Nanobody mutations against an Elusimicrobiaceae polymerase/histidinol phosphatase domain protein

The target was the polymerase/histidinol phosphatase N-terminal domain-containing protein from Elusimicrobiaceae.

Target sequence: MPKVDLHTHSNFSDGTSTPEEVVLSALKTGITVYALTDHDTTDGVRRAAAVCKEHRILFTPGVEISTREHDHLHFTGYNLDLDNADFQAFLAQNRHNRQERIRQIIRQLQQAGVDITEQDVFSRAPNTVSRAHVADALKAKKIVSSRQEGFRKYLVPGQPGYVPSAGVTAIEAIQHIKRAGGIAVIAHPGIVAEHWNFPAWTEAGLDGVEVFYPAHTFTMRQDLLAIARKYGLLATAGSDYHGPQGGRNSTPGMQIPQSHYDKLLRKLFNR

Starting nanobody sequence: EVQLVESGGGLVQAGGSLRLSCVASGITTSIDNMAWYRQPPGNERDWVATIDYRDPDYADSVKGRFTVSRDNAKNTLYLQMNSLEPEDTATYYCWDFILEIWGQGTLVTVSS

Computed backbone of the complex, before any changes:
């Protein structure tokens, strides 16, 4: 079965590896189709593309866009026009919304007596900042021993540093991807089933659904394939790899049936 | 502090059974999207089973021998392991896909 990965993160957002390192890790697993989908930025994409070209990996420019509806309601975009000024301005605004969320997290932690500053956090995230960078700052200051402890003690719902997701709506995310000439896909929908709105998302221009994802059981994948058929959506695949020490225990790459691989090649690469 | 705490590991002879528990405490969310992983000595963590809000799914190596279940009232995930083999020797971890956190692990040793 062919192996692809259309959902990976580098240190341009909350991953632990450079764009080049992520591609090289994916190569070791035998992928033939790749996208880098950093949170709310495309600044790592050209670096990943260069490595993919060198190794003859089919590459598409990608992004993962966060929404305000839920921490895990995200949309990936593919085949993006990276030079679209409106899209880049949209991403910059969403990165600004993240920065404001992180500043509020820091204020709440300070109010709870935690010795952490904006400098401690933002110095670690030269591009898209995230809760992972707050956890890493807490670790660097020896307040916690790991990224995981940072989330458990401070950053998940119910904890002193939790602030609800910020950003754009799902509809805005889809529309901006489409205006950038991109293919809009709902990421890991199985973990946000209570927020599904495929009728409205399809009306807004949704092109695909991530079916082959680590949290998706066989039954979930069958349900998502039925949704894909009903709404004429492309089924995509991705690991959500964040690198070594990224808080996840996965390697890049998702195996998919040949028939779905062929559909990905036609839609993403005109093959 | 949110915690996932695994228990029920131990030493068992091949062909035996164990039931592992993963208790989620301090959470304000459901345990709808959970997984079991295991890390054999000197190896990376391997996927064992996933449970979503409806149905479980299993790695081929454990199908028919292992069963995942959930008690939402107790915020507890279970792994019933039957017909254990020495190759099942590992530290077993639970994982929450929503919170993106691991448990601390419980060691299972299967002797021949």
């Amino acid at each position: 079965m062919p192996k692809v990965d259309l959902h990976t993160h580098s240190n341009f957002s909350d991953g632990t590896s450079t764009p080049e390192e992520v591609v090289l890790s994916a190569l070791k697993t035998g992928i033939t189709v790749y996208a880098l989908t950093d949170h709310d930025t495309t600044d790592g994409v050209r670096r990943a593309a260069a490595v993919c070209k060198e190794h003859r990996i089919l590459f598409t420019p990608g992004v993962e866009i966060s929404t305000r509806e839920h921490d895990h309601l995200h949309f990936t975009g593919y085949n993006l026009d990276l030079d679209n000024a409106d899209f880049q301005a949209f991403l910059a605004q969403n990165r600004h919304n993240r920065q404001e969320r992180i500043r509020q997290i820091i204020r709440q932690l300070q109010q709870a007596g935690v010795d952490i500053t904006e400098q401690d956090v933002f110095s670690r995230a030269p591009n898209t900042v995230s809760r992972a960078h707050v956890a890493d700052a807490l670790k660097a200051k020896k307040i916690v021993s790991s990224r995981q402890e940072g989330f458990r003690k401070y950053l998940v719902p119910g904890q002193p540093g939790y602030v609800p997701s910020a950003g754009v709506t799902a509809i805005e995310a889809i529309q901006h991807i489409k205006r950038a000439g991109g293919i809009a896909v709902i990421a890991h929908p199985g973990i946000v089933a209570e927020h599904w709105n495929f009728p409205a998302w399809t009306e807004a221009g949704l092109d695909g659904v991530e079916v082959f994802y680590p949290a998706h059981t066989f039954t979930m994948r069958q349900d998502l394939l039925a949704i894909a058929r009903k709404y004429g959506l492309l089924a995509t695949a991705g690991s959500d790899y964040h690198g070594p020490q990224g808080g996840r225990n996965s390697t890049p790459g998702m195996q998919i049936p040949q028939s779905h691989y062929d559909k990905l090649l036609r839609k993403l690469f005109n093959r | 502090e949110v915690q996932l705490v695994e228990s029920g590991g131990g030493l068992v002879q091949a062909g035996g059974s164990l039931r592992l528990s993963c208790v989620a405490s301090g959470i304000t969310t459901s345990i709808d999207n959970m997984a079991w992983y295991r890390q054999p000595p000197g190896n990376e963590r391997d996927w064992v089973a996933t449970i979503d809000y409806r149905d479980p799914d299993y790695a081929d190596s454990v199908k028919g021998r292992f069963t995942v279940s959930r008690d939402n009232a107790k915020n507890t995930l279970y792994l019933q392991m039957n017909s254990l083999e020495p190759e099942d020797t590992a530290t077993y971890y639970c994982w929450d896909f929503i919170l993106e956190i691991w448990g601390q692990g419980t060691l299972v040793t299967v002797s021949s």

All structures and binding outcomes here were predicted by computation, and none was measured in an assay.

Step 1. Asp52→Tyr/Asp55→Glu, in the binder's CDR2 (numbered sequentially along the chain), seemed to hurt predicted binding badly. The aspartates had hydrogen-bonded to target Thr217 and Thr219, respectively, and the variant could not be placed reliably. Longer side chains may have fitted poorly beside these threonines. The starting design was kept.

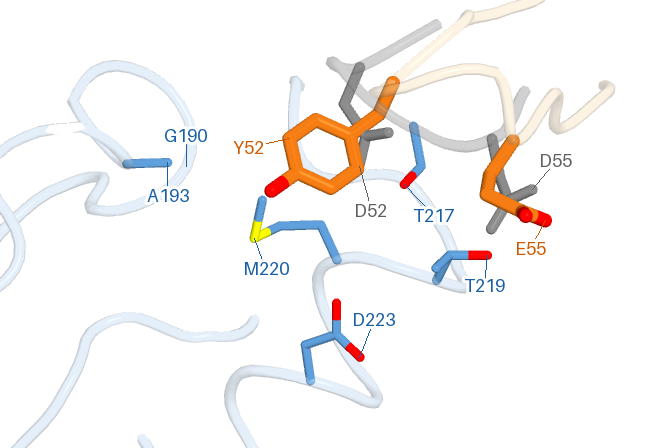
Asp52→Tyr/Asp55→Glu near target Thr217 and Thr219, with old side chains gray, new ones orange and target residues blue. These views use one predicted model apiece and draw its polar contacts as dashes; a bond that most other predictions lack is treated as absent in the text.

Step 2. With Asp57→Ile/Phe97→Tyr, the modelled interaction suffered greatly, and the pair was dropped. Binder Asp57 had formed a hydrogen bond to the backbone of target Phe218 and a salt bridge to Arg221, neither possible for an isoleucine side chain. Phe97, in CDR3, had rested on target Pro214 and Ala215. No dependable complex emerged to show the new contacts.

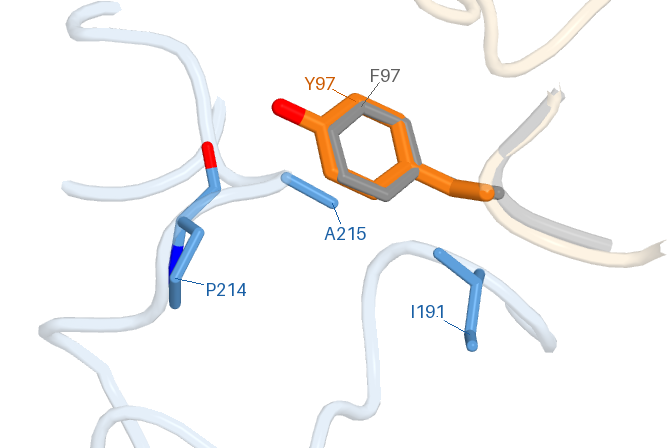
Phe97→Tyr, overlaid on the earlier pose, with target Ile191, Pro214 and Ala215.

Step 3. Asp57→Phe/Phe97→Val was predicted to make the binder far less potent than the starting design, which stayed in place. The binding geometry was again uncertain. Phenylalanine offered no hydrogen-bond acceptor for the target's Phe218 backbone, and valine had less reach toward its Pro214, so either mutation could have been responsible.

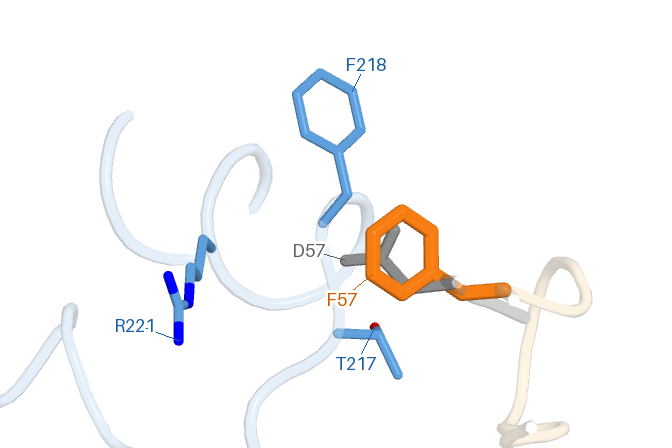
Asp57→Phe beside target Thr217, Phe218 and Arg221.

Step 4. Asp57→Met/Glu100→Asp appeared very damaging to computed binding and was discarded. In CDR3, Glu100 had lain against target His72 and formed a salt bridge with Arg248. Aspartate kept the charge but may have fallen short, while methionine removed the carboxylate at binder position 57. Without a reliable pose, both explanations remained conjecture.

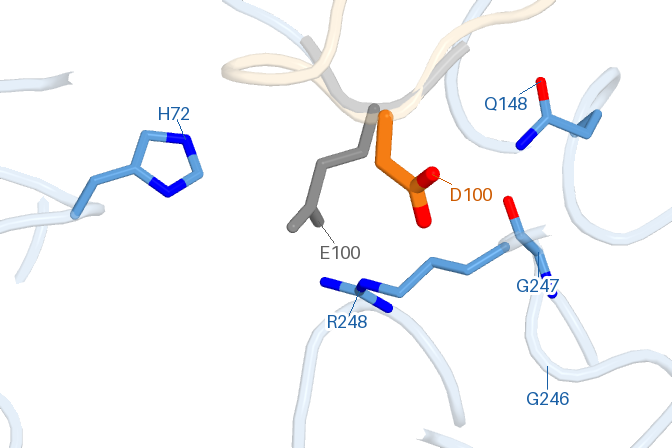
Glu100→Asp, overlaid on the earlier pose, with target His72, Gln148 and Arg248.

Step 5. The predicted interaction benefited from Tyr53→Thr/Asp55→Gly, and this variant became the best design so far. Binder Tyr53 had packed against target Ala193 and Met220, whereas Thr53 only grazed Met220, and Gly55 gave up the hydrogen bond to target Thr219. Their neighbours gained: Asp52 added a bond to the target's Thr217 backbone and contact with Met220, and Arg54 settled against target Thr219. Smaller residues may have let CDR2 seat better, outweighing the loss of Asp57's salt bridge and of Phe97's contact with target Pro214.

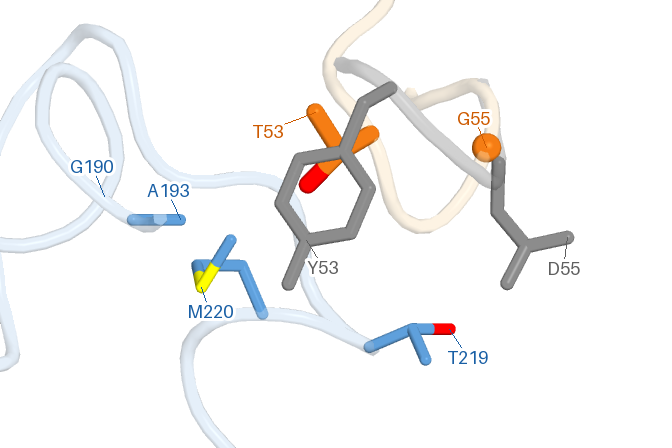
Tyr53→Thr/Asp55→Gly near target Ala193, Thr219 and Met220.

Step 6. Thr53→Ile/Phe97→Val was expected to bind less strongly than the best design so far and was not kept. Binder Ile53 made fuller contact with target Met220, and Val97 met target Ala215 as phenylalanine had. These contacts did not explain the decline, although valine's smaller surface may have contributed.

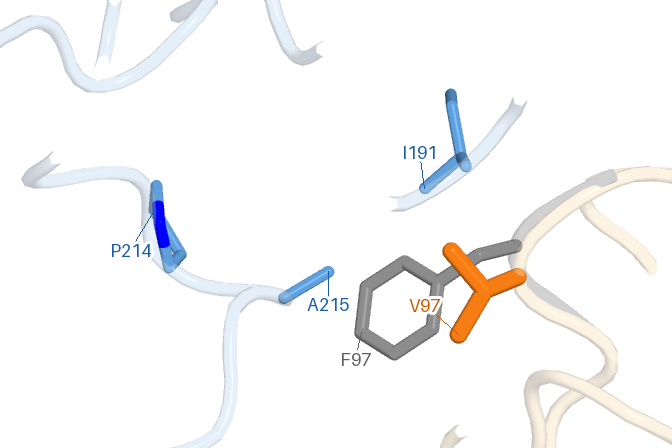
Phe97→Val beside target Ile191, Pro214 and Ala215.

Step 7. Leu99→Gly/Glu100→Asp seemed to weaken modelled binding severely and was set aside. No trustworthy pose was found. Glycine removed the binder side chain that had covered target Val156 and probably loosened CDR3. Aspartate again shortened the partner of target Arg248, though, as in step 4, its effect was not isolated.

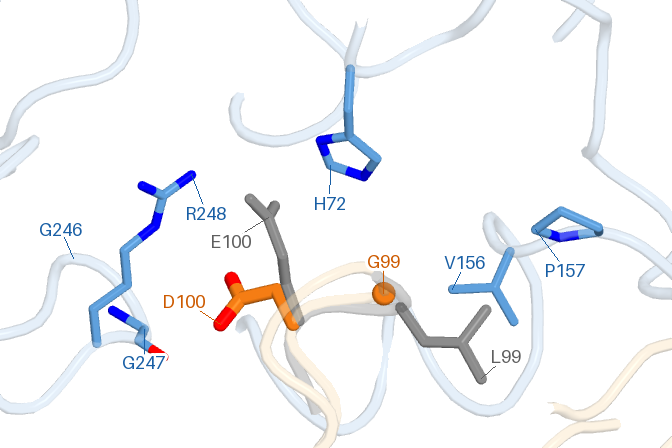
Leu99→Gly/Glu100→Asp, overlaid on the earlier pose, with target His72, Val156 and Arg248.

Step 8. With Pro56→Thr/Phe97→Trp, the computed interaction improved, and both mutations were carried forward. Binder Trp97 spanned target Pro214 and Ala215, recovering the contact lost in step 5, plausibly because its larger ring covered more of this nonpolar patch. Thr56, like the proline, only brushed target Thr217, but neighbouring Asp57 now packed against target Phe218. A freer CDR2 backbone may therefore have shared the credit.

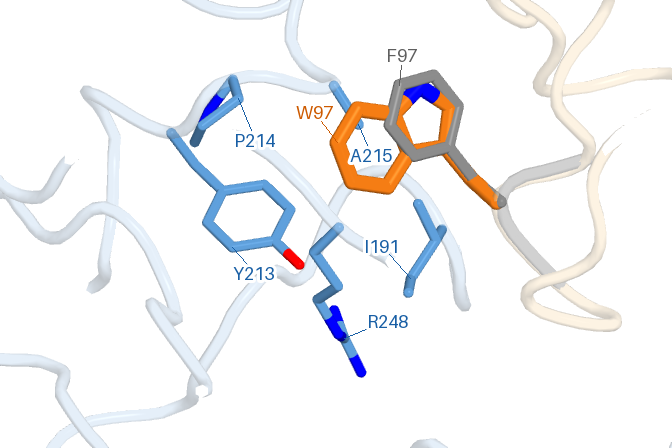
Phe97→Trp with target Tyr213, Pro214, Ala215 and Arg248.

Step 9. Asn33→Leu/Gly55→Ser left the binder about as potent, in prediction, as the best design so far, which was retained. Leu33, in CDR1, lay against target Ile191 just as asparagine had. Binder Ser55 hydrogen-bonded to target Thr217 and Thr219, but Asp52 and Arg54 lost the contacts they had gained in step 5. The gains and losses within CDR2 may have cancelled.

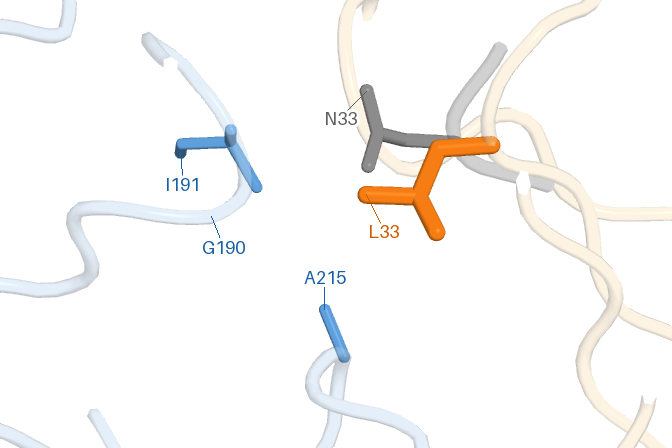
Asn33→Leu beside target Gly190, Ile191 and Ala215.

Step 10. Trp97→Leu/Leu99→Thr looked highly detrimental to predicted binding and was dropped. The variant had no well-defined placement. Both mutations reduced the nonpolar surface of CDR3, which probably weakened packing against target Pro214 and Ala215 in one case and Val156 in the other.

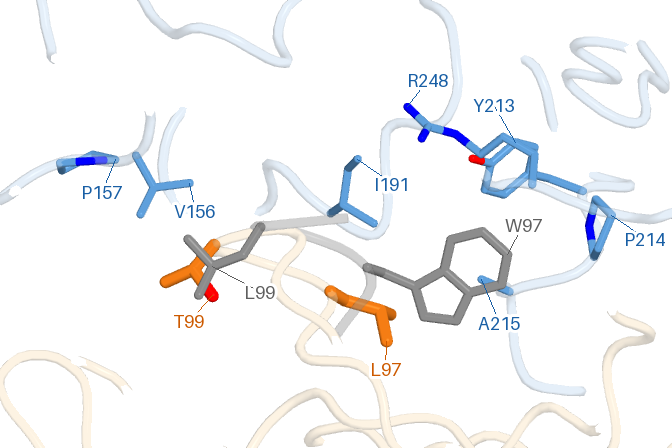
Trp97→Leu/Leu99→Thr with target Val156, Pro214 and Ala215.

Step 11. The modelled interaction suffered heavily with Gly55→Tyr/Trp95→Asn, and neither mutation was kept. Binder Trp95 had lain against target Gly247 and Arg248, offering a broad face that asparagine lacked. Tyrosine may also have crowded CDR2 where glycine had just skimmed target Thr217. The complex was too uncertain to distinguish these possibilities.

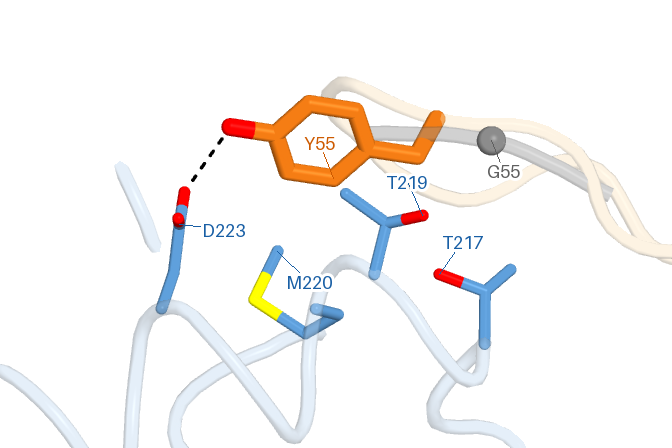
Gly55→Tyr near target Thr217, Thr219, Met220 and Asp223.

Step 12. Asp52→Leu/Trp97→Tyr was predicted to lower binding strength, leaving the best design so far unchanged. Binder Leu52 packed against target His216, Thr217 and Met220 but lost aspartate's hydrogen bonds to Thr217. Tyr97 reached target Ala215 but not Pro214. New contacts elsewhere, including those of binder Ile98 with target His70 and His72, apparently did not compensate.

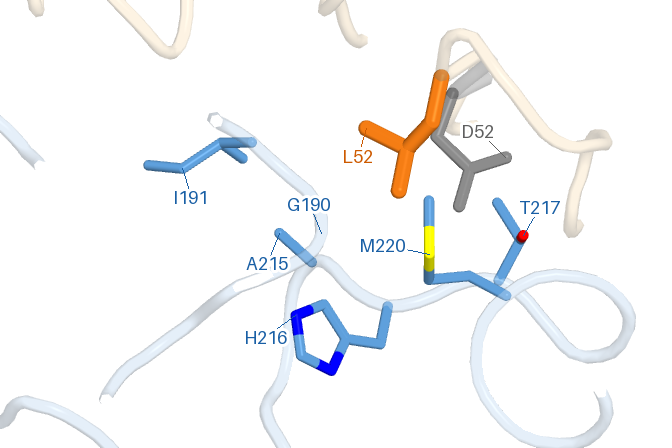
Asp52→Leu beside target His216, Thr217 and Met220.

Step 13. Asp52→Asn/Asp57→Asn seemed to hurt computed binding greatly and was discarded. Binder Asn52 made only glancing contacts, with no hydrogen bonds to target Thr217. Asn57 still touched that threonine but lost both packing and the backbone bond to target Phe218. Because size hardly changed, the result suggested that one or both positions needed a carboxylate, a group well suited to the exposed backbone NH groups at the start of a helix.

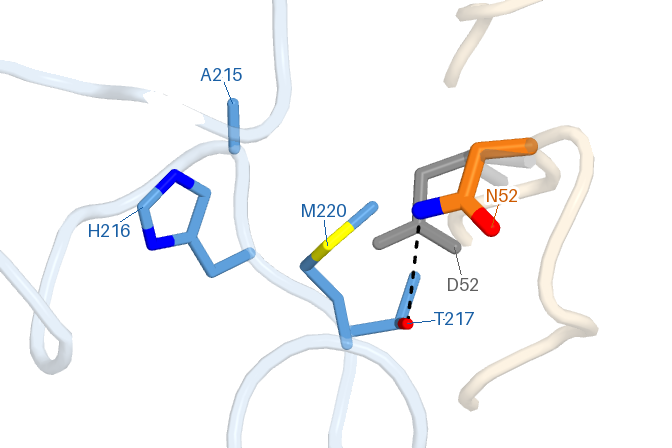
Asp52→Asn with target Ala215, His216, Thr217 and Met220.

Step 14. With Asp52→Ile/Trp95→Phe, the predicted interaction deteriorated sharply, and the pair was not adopted. Binder Ile52 kept the packing against target Thr217 and Met220 without the hydrogen bonds, and Phe95 touched target Arg248 but no longer Gly247. Binder Asp57 regained its salt bridge to target Arg221 while losing packing against Phe218. As in step 5, that bridge appeared to be a poor guide to the outcome.

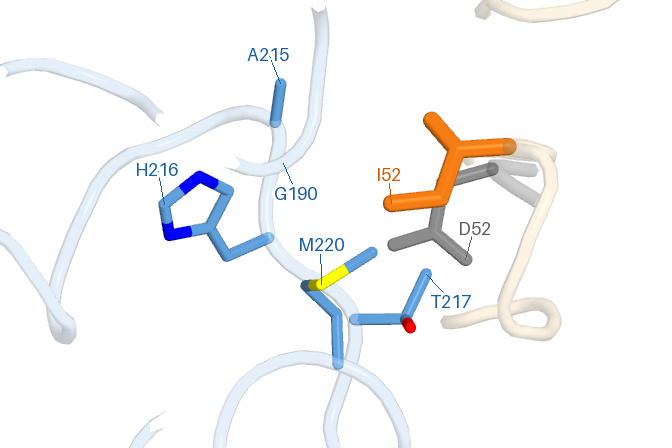
Asp52→Ile near target His216, Thr217 and Met220.

Step 15. Thr50→Ser/Arg54→Pro was expected to make the binder much less potent than the best design so far and was dropped. Binder Thr50 had contacted target Ala215 and Thr217, while Arg54 had run along target Thr219 and Met220 to a salt bridge with Asp223. Proline removed that charge and may have distorted CDR2, and serine lacked a methyl group for packing, but no reliable structure was available to check either idea.

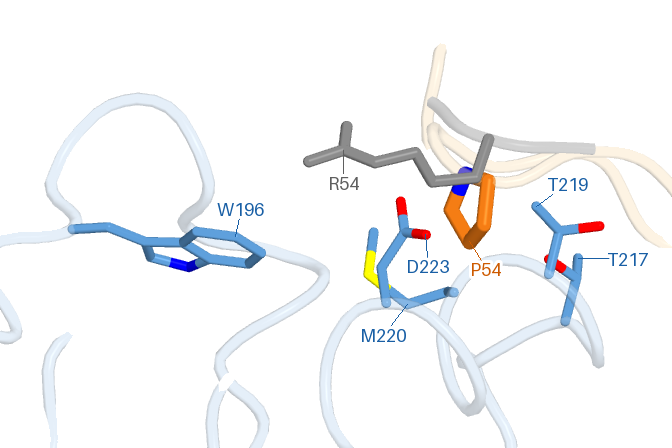
Arg54→Pro, overlaid on the earlier pose, with target Thr219, Met220 and Asp223.

The best design overall came from step 8 and carried Tyr53→Thr/Asp55→Gly/Pro56→Thr/Phe97→Trp. It was predicted to bind far better than the starting nanobody, with a confidently modelled interface.

Final sequence: EVQLVESGGGLVQAGGSLRLSCVASGITTSIDNMAWYRQPPGNERDWVATIDTRGTDYADSVKGRFTVSRDNAKNTLYLQMNSLEPEDTATYYCWDWILEIWGQGTLVTVSS

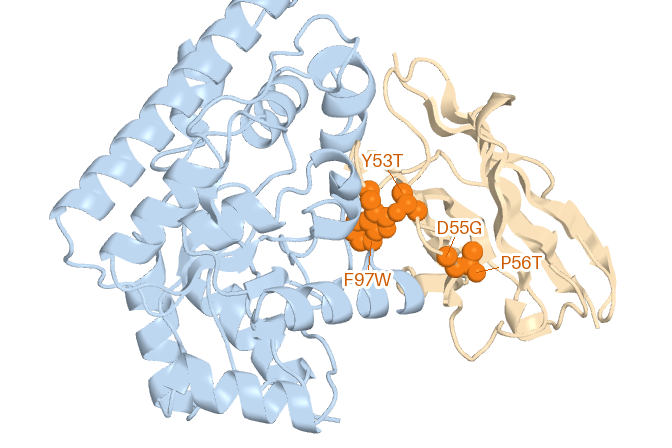
The final complex, with the target pale blue, the binder pale orange and side chains that differ from the start as orange spheres.

In CDR2, the predictions favored aspartates at 52 and 57, hydrogen-bonding to target Thr217 and Phe218, and arginine at 54, pairing with target Asp223. Small residues at 53 and 55 seemed to help these contacts form. In CDR3, they favored tryptophan at 95 against target Gly247 and Arg248, tryptophan at 97 across Pro214 and Ala215, leucine at 99 on Val156, and glutamate at 100 reaching Arg248. Binder Glu1, Val2, Ile98, Ile101 and Trp102 also carried the interface, around target His72, Gln148 and Arg152, but were never varied.

The predictions argued against replacing the aspartates at 52 and 57 with hydrophobic residues or even amides, shrinking the side chains at 95, 97, 99 or 100, or placing proline at 54. Because every step changed two residues, each of these preferences remained an inference, best supported at positions 52, 57 and 97, where several substitutions pointed the same way.